Researcher: The target is a DUF7674 domain-containing protein from Sphingobacteriaceae: MIYDEQICELLKIEVPEIKNDGYSLNSTDCISGIKLLTMYTAKLIEKGSVEGVQKCFLLAEQFMVNGSRLVKSVLTAQFLIRIYPMLKPEKVQNYPFQTLLTGHLLSQYRYSINMDKW

The starting minibinder is: MDLSKLSLKEFFQIFFKLMYMVPLFGKPNPKYSKSEQKIVDVGMKMIKKIGKKDHKSAKKAFGKGEMTEQSQKDFNKIVN

In silico complex, binder last:
């Protein structure tokens, strides 16, 4: 079980390089932490960083497995808005980042490309 | 928890996912955490302001892209 107030600390531990891009991890607010993970993941996709994206996807999947109902809801909403649109097959990319999705994130991605809705 | 950091679209995506995970159609679940309850309360206020009866009808309207500038202003006022 991952508690809401641990989200930002887990980002510091698992993705410490976020600080190198000027992002702050000083909040205990899980919404802020999940938005930060999401925006950093999007930045890595734009940069073509395969290893970085894979690490972020794995951490996000851990939040989907072990997170609270709120954490799962926020993460799902954020990835639906920010990440899955970047991974659509018609988008021009240097790497097929959708192949790095596993578990719950993969299921959500597949659902999102078939149901272009809220 | 600071909802003012969210756009209206981001807020409603979170709200709808939270409502999907409970059987109640927009009514408070007595087992919501304080943070979840705040999201539900703000969401229900917004649904009333846009003239909808429940979260299902609001979701349908937002799925059609019916989010207005007034809805955004109303949201900003509620969360500040």
């Amino acid at each position: 079980m991952i508690y809401d107030e641990q989200i930002c600390e887990l980002l510091k531990i698992e993705v410490p390089e976020i600080k190198n891009d000027g992002y702050s991890l000083n909040s205990t607010d899980c919404i802020s932490g999940i938005k930060l993970l999401t925006m950093y993941t999007a930045k890595l996709i734009e940069k073509g960083s395969v290893e970085g994206v894979q690490k972020c996807f794995l951490l996000a999947e851990q939040f989907m497995v072990n997170g609270s109902r709120l954490v799962k809801s926020v993460l799902t909403a954020q990835f639906l808005i920010r990440i899955y649109p970047m991974l659509k097959p018609e988008k021009v990319q240097n790497y097929p980042f959708q192949t790095l999705l596993t578990g719950h994130l993969l299921s959500q991605y597949r659902y999102s490309i078939n149901m272009d809705k809220w | 928890m600071d909802l003012s950091k969210l756009s209206l679209k981001e807020f409603f995506q979170i709200f709808f996912k939270l409502m999907y995970m409970v059987p109640l159609f927009g009514k408070p679940n007595p087992k919501y955490s304080k943070s979840e309850q705040k999201i539900v309360d703000v969401g229900m206020k917004m649904i009333k302001k846009i003239g909808k009866k429940d979260h299902k009808s609001a979701k349908k309207a937002f799925g059609k892209g019916e989010m207005t500038e007034q809805s955004q202003k109303d949201f900003n006022k509620i969360v500040n």

Every structure and binding outcome here comes from computation rather than experiment.

Binder L6 lies in a loop against target I31. Does L6I give the target a stronger partner than the starting design?

Modeller: Yes, a stronger partner is predicted, and this mutant becomes the reference, the design that further substitutions build on. I6 only grazes target I31 and K35, so the contacts do not explain the gain.

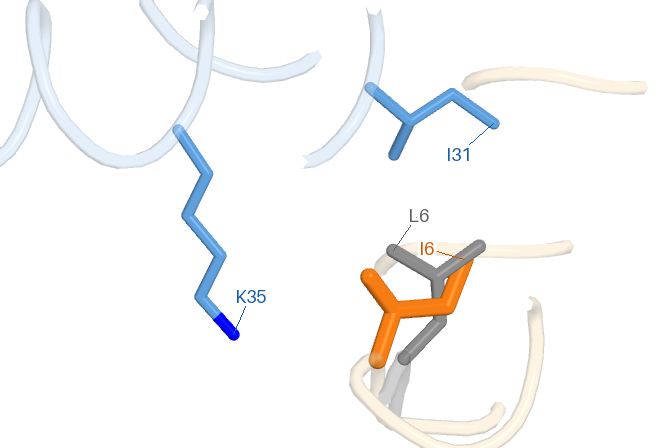
L6I is shown near target I31 and K35, with the old side chain gray, the new one orange and target residues blue. The close-ups each come from a single predicted structure, whose polar contacts are dashed; only those that persist from model to model count as bonds in the text.

Researcher: Binder M1, also in a loop, rests on target I31. Does M1Y damage the interface?

Modeller: Yes, predicted binding suffers. Y1 reaches target D29, I31 and L70, but binder E36 loses its contact with L70. The larger ring may displace a more useful interaction.

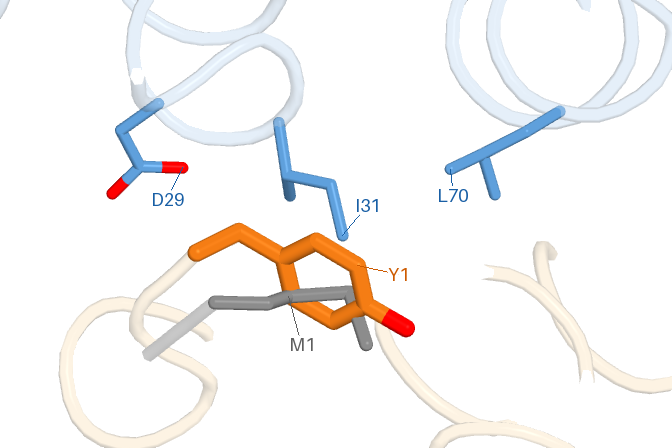
M1Y is shown with target D29, I31 and L70.

Researcher: In binder helix 1, E10 forms salt bridges with target K35 and R82, hydrogen-bonds to Q78 and touches I81. Binder L18 contacts target R69 and S73, while binder F25 has no steady partner. In helix 3, binder F62 brushes target W118. Should E10Q/L18I/F25Y/F62M bind worse than the reference?

Modeller: Yes, it is predicted to bind far worse, and no reliable pose emerges. Losing the charge of E10 is a plausible cause, but the substitutions cannot be judged separately.

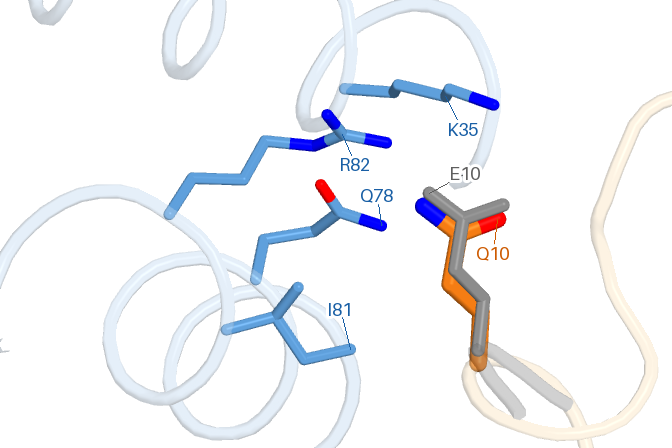
E10Q is laid onto the earlier design's pose beside target K35, Q78, I81 and R82.

Researcher: In the binder's loops, I6 grazes target I31 and K35, and Y32 meets target R69. In helix 1, Q13 touches target A77 and I81, and M21 touches target R69, K72 and S73. Does I6W/Q13F/M21L/Y32D leave binding unchanged?

Modeller: No, computed binding drops sharply, and the binder's placement is uncertain. The added aromatic rings might crowd the interface, though no single substitution can be blamed.

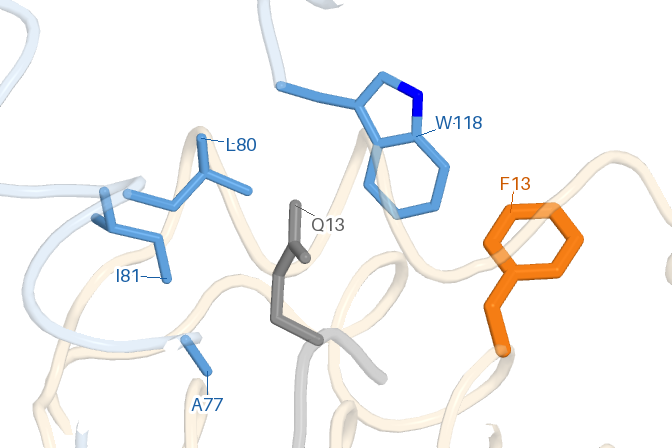
Q13F is laid onto the earlier design's pose near target A77, L80, I81 and W118.

Researcher: Binder loop residue K31 has a backbone hydrogen bond with target R69. Is binding increased, decreased or unchanged by K31W?

Modeller: Greatly decreased in the prediction, with no dependable pose. A backbone bond alone does not explain such sensitivity to the side chain, but tryptophan may reshape the loop.

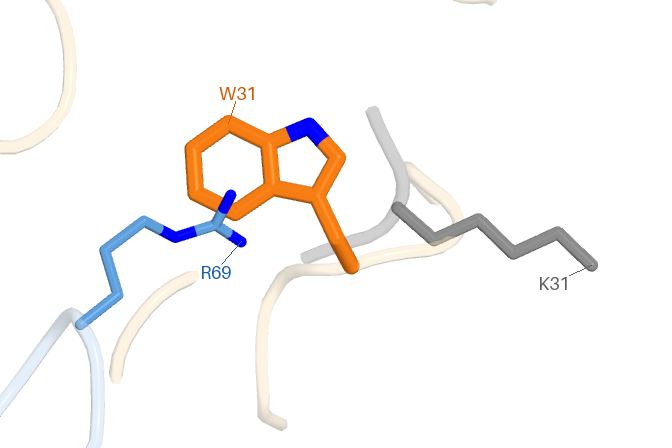
K31W is laid onto the earlier design's pose beside target R69.

Researcher: Binder L3 and I6 lightly touch target I31, with I6 also reaching target K35. Binder F16 in helix 1 has no steady contact, and Y32 lies against target R69. Is L3S/I6Q/F16W/Y32A affinity-enhancing, affinity-reducing or neutral?

Modeller: Strongly affinity-reducing, as modelled, and the mutant cannot be placed with confidence. Removing hydrophobic loop side chains or enlarging position 16 could each contribute.

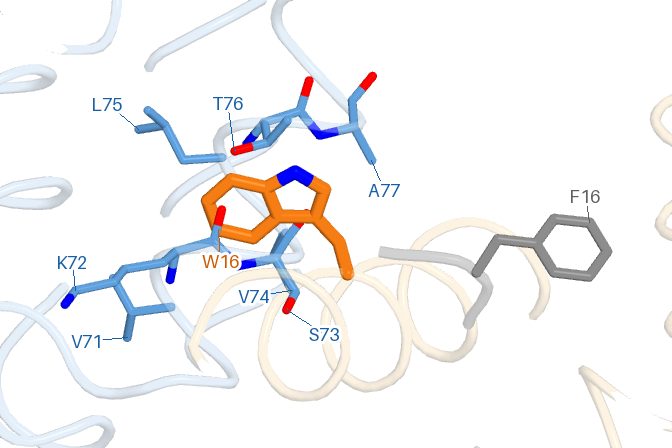
F16W is laid onto the earlier design's pose alongside target V71 through A77.

Researcher: Binder K17, in helix 1, sits against target S73 and T76. Does K17A make a stronger partner than the reference?

Modeller: Yes, a much stronger one by prediction, so the reference is now L6I/K17A. A17 keeps both contacts and adds target W118. Binder I14 gains target I31 and A77, and binder Y20 gains target W118. A small, helix-friendly side chain probably lets the helix settle more closely.

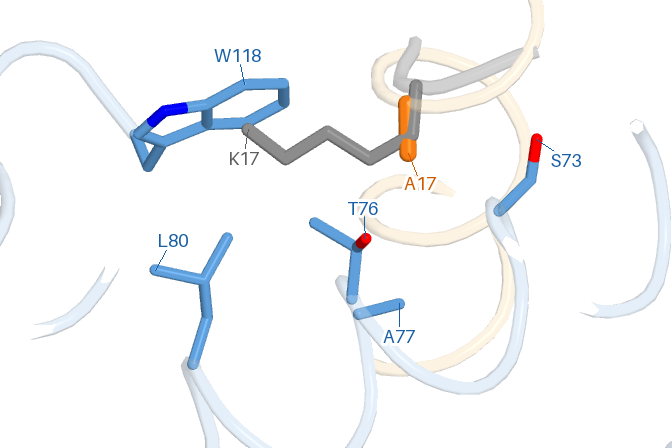
K17A is shown with target S73, T76, A77, L80 and W118.

Researcher: Binder E10 still pairs with target K35 and R82 and contacts Q78 and I81. Does E10T harm the interface?

Modeller: Yes, binding is expected to suffer badly. T10 only skims target Q78. Around target R69, binder N29, Y32 and E36 gain contacts while M21 loses one. Threonine is short and uncharged, so the missing salt bridges are the likely cause.

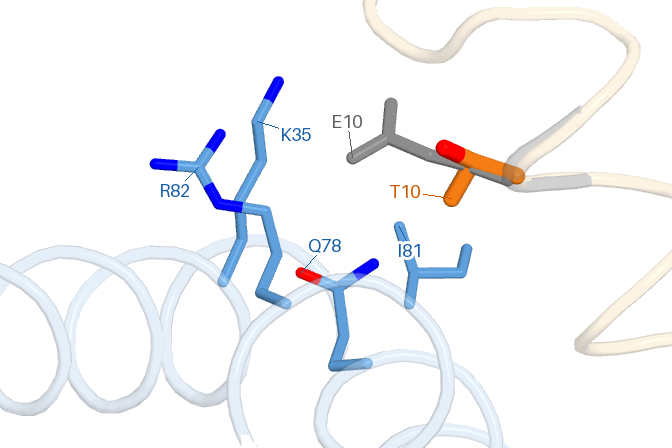
E10T is shown with target K35, Q78, I81 and R82.

Researcher: Binder I6 brushes target I31 and K35, and binder F25 now rests on target R69. P23 in helix 1 and G63 in helix 3 have no steady target contact. Should I6L/P23K/F25E/G63L bind worse than the reference?

Modeller: No, it is predicted to bind better, and it becomes the reference. L6 sits against target I31, E25 adds a salt bridge to target R69, and L63 meets target M115 and D116, while K23 finds no lasting partner. Binder Q13 and F16 gain target M115, and I14 gains target Q78, although E10 loses target Q78, I81 and R82. The new charge pair and wider packing may both help, but this mutant cannot apportion the credit.

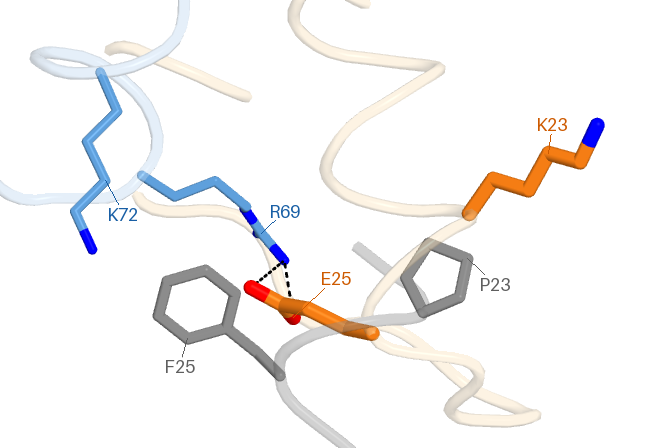
F25E and P23K are shown with target R69 and K72.

Researcher: In binder helix 2, E36 forms a salt bridge with target R69 and touches L70. Does E36W leave binding unchanged?

Modeller: No, modelled binding falls steeply. W36 makes only glancing contact with target L70, and binder V22 and K31 lose target R69. Binder E25 and G26 gain backbone hydrogen bonds with R69, and E25 pairs with target K72. These apparently cannot make up for replacing a well-placed acid with a bulky ring.

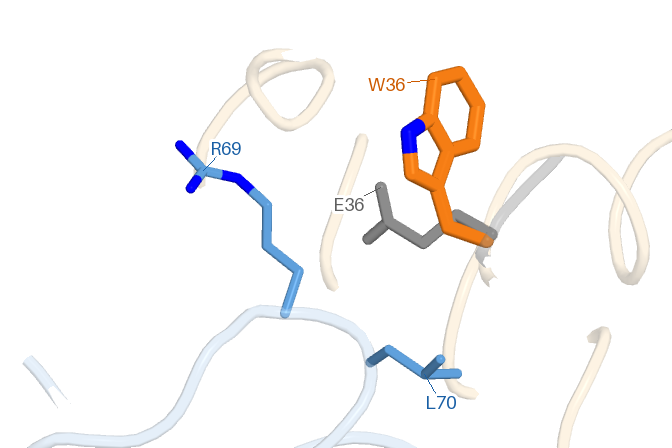
E36W is shown with target R69 and L70.

Researcher: Binder Y20, in helix 1, leans on target W118. How would you classify the effect of Y20P on binding?

Modeller: As a large predicted decrease. P20 has no steady target contact, binder Q13 and F16 lose target M115, and binder M21 loses target K72. Proline removes the aromatic ring and cannot donate a backbone hydrogen bond, so it probably distorts the helix too.

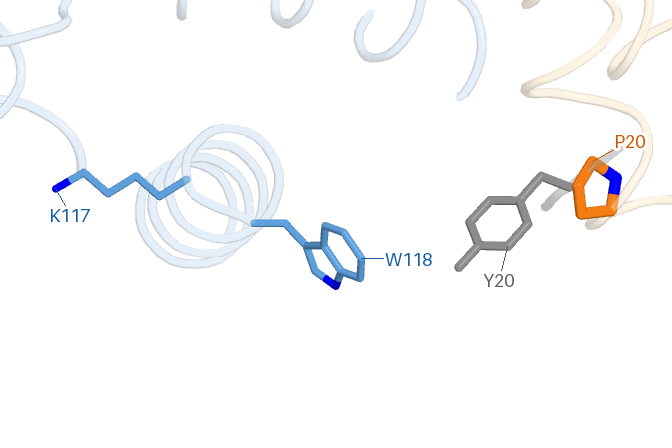
Y20P is shown with target K117 and W118.

Researcher: Binder E10 pairs with target K35, and binder Q13 touches target I81 and M115. Binder E25 and E36 both pair with target R69, with E36 also on target L70. Does E10Q/Q13L/E25H/E36G enhance affinity, reduce it or neither?

Modeller: It greatly reduces predicted affinity and leaves no trustworthy pose. Removing three acids that face positive target residues is a likely reason, though their individual shares are unknown.

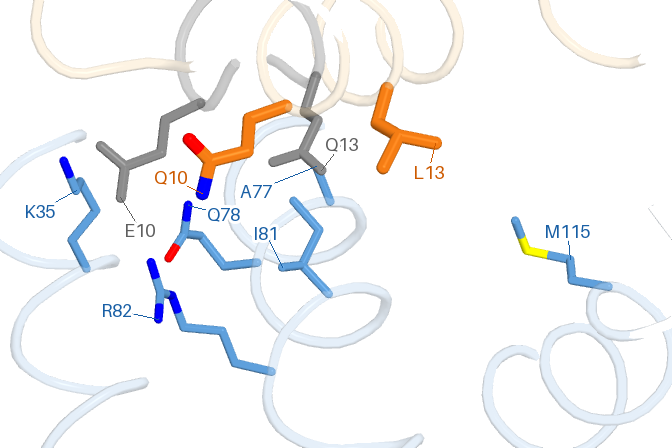
Q13L and E10Q are laid onto the earlier design's pose near target K35, Q78, I81, R82 and M115.

Researcher: Binder E25 lies along target R69 as well as pairing with its charge. Does E25K alone give the target a stronger partner?

Modeller: No, a weaker one is predicted. K25 holds no steady contact with the target. Reversing the charge removes the salt bridge and may repel the arginine.

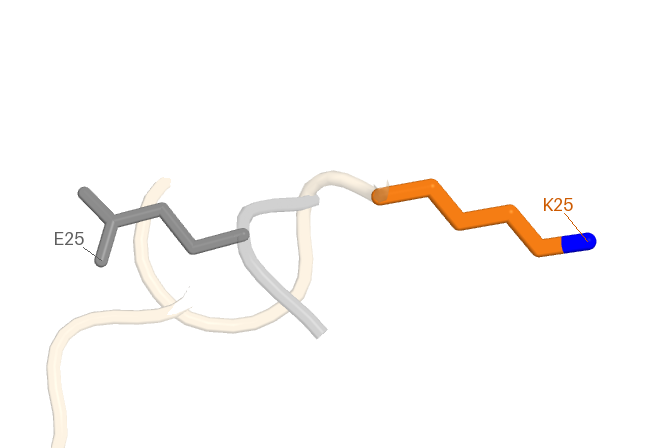
E25K is shown with the old binder laid onto the new pose and no target residue close enough to draw.

Researcher: Binder A17 now nestles against target S73 and W118. Does A17P damage the interface?

Modeller: Yes, computed binding suffers severely. P17 scarcely reaches target S73, and binder I14, F16 and L18 lose target Q78, M115 and S73, respectively. Binder M1, Q13 and S35 pick up contacts elsewhere without compensating. Small size seems insufficient here, as the residue probably must also support the helix.

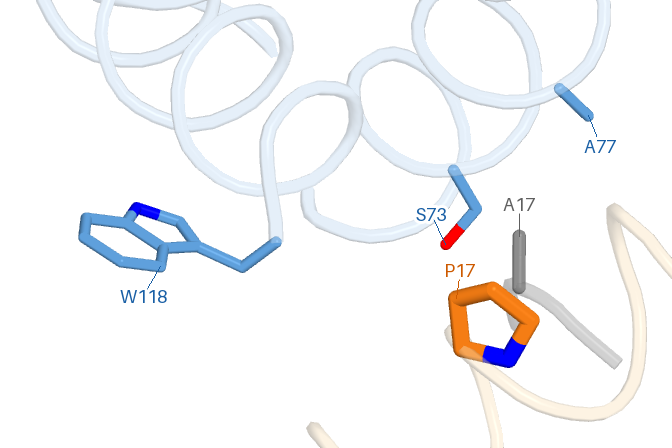
A17P is shown with target S73, A77 and W118.

Researcher: E25D shortens the binder acid that lies against target R69. Should this mutant bind worse than the reference?

Modeller: No, it is predicted to bind about the same, so E25 stays. D25 keeps the salt bridge without the packing, which suggests that charge matters more than length here.

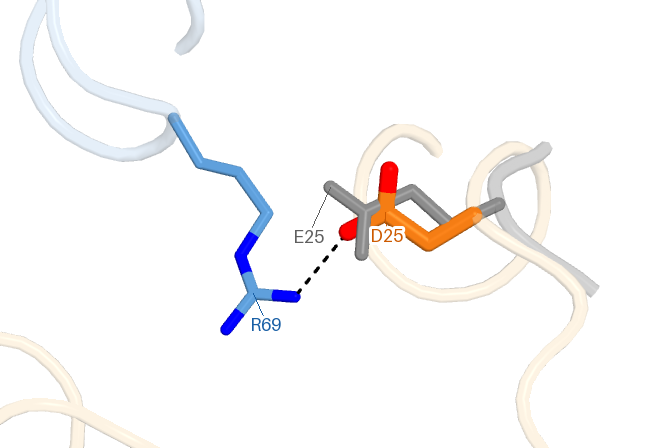
E25D is shown with target R69.

Researcher: Binder Q13 contacts target I81 and M115. Does Q13M leave binding unchanged?

Modeller: Yes, essentially unchanged in the prediction, and Q13 stays. M13 touches the same residues, while binder Y20 gains target K117 and binder F16 loses target M115. A flexible side chain of similar length seems to serve equally well.

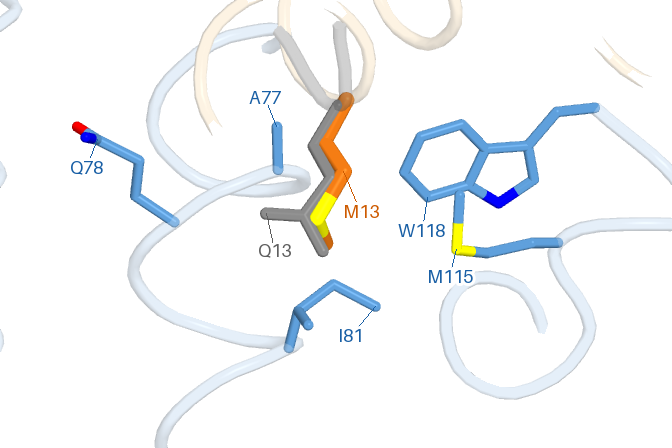
Q13M is shown with target A77, Q78, I81, M115 and W118.

Researcher: Binder F62, in helix 3, rests on target M115. Is binding increased, decreased or unchanged by F62Y?

Modeller: About unchanged, as computed, so F62 stays. Y62 keeps that contact, although binder F16 loses its own with M115. The ring probably does the packing, with the hydroxyl tolerated.

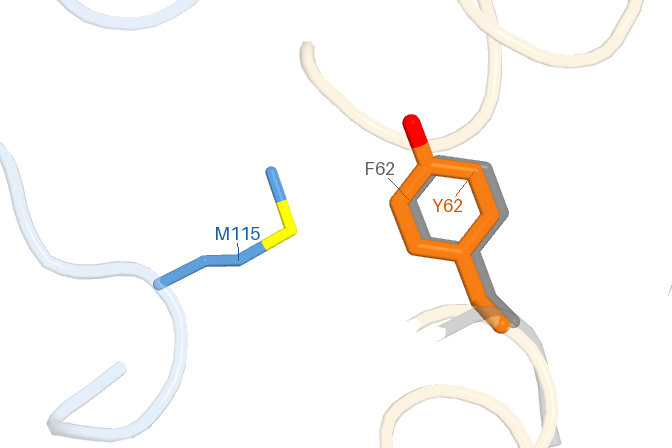
F62Y is shown with target M115.

Researcher: Which design ranks highest overall?

Modeller: K17A/P23K/F25E/G63L, with position 6 back to leucine. It is predicted to bind far better than the start, with a confidently modelled interface: MDLSKLSLKEFFQIFFALMYMVKLEGKPNPKYSKSEQKIVDVGMKMIKKIGKKDHKSAKKAFLKGEMTEQSQKDFNKIVN

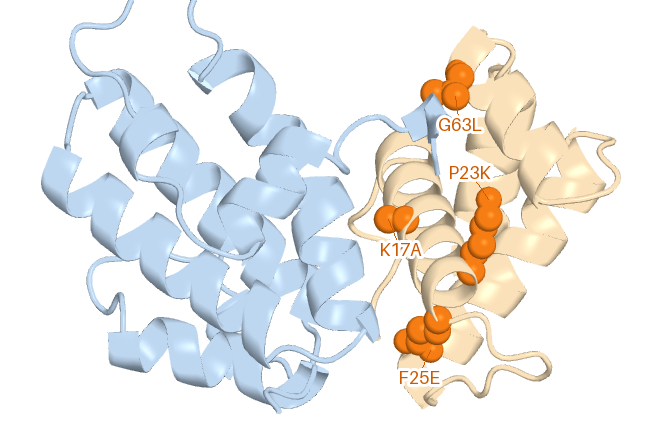
The final complex shows the target in pale blue and the binder in pale orange, with side chains that differ from the start as orange spheres.

Researcher: What does this target want from a binder?

Modeller: The predictions favor acids facing its positive residues: binder E10 at target K35, and binder E36 plus either glutamate or aspartate at position 25 around target R69.

They also favor an intact, closely seated helix 1, with alanine at 17 against target S73 and W118. Binder I14, L18, M21 and V22 supply hydrophobic packing, and the rings of binder F16 and Y20 meet target W118. Binder position 13 accepts glutamine or methionine. In helix 3, phenylalanine or tyrosine at 62 joins L63 on target M115, while binder K59 hydrogen-bonds to the nearby target backbone. The separate worth of K59 and L63 is untested.

The predictions argue against removing or reversing those negative charges, putting proline at binder positions 17 or 20, keeping a long lysine at 17, and placing bulky aromatic residues at 1, 31 or 36.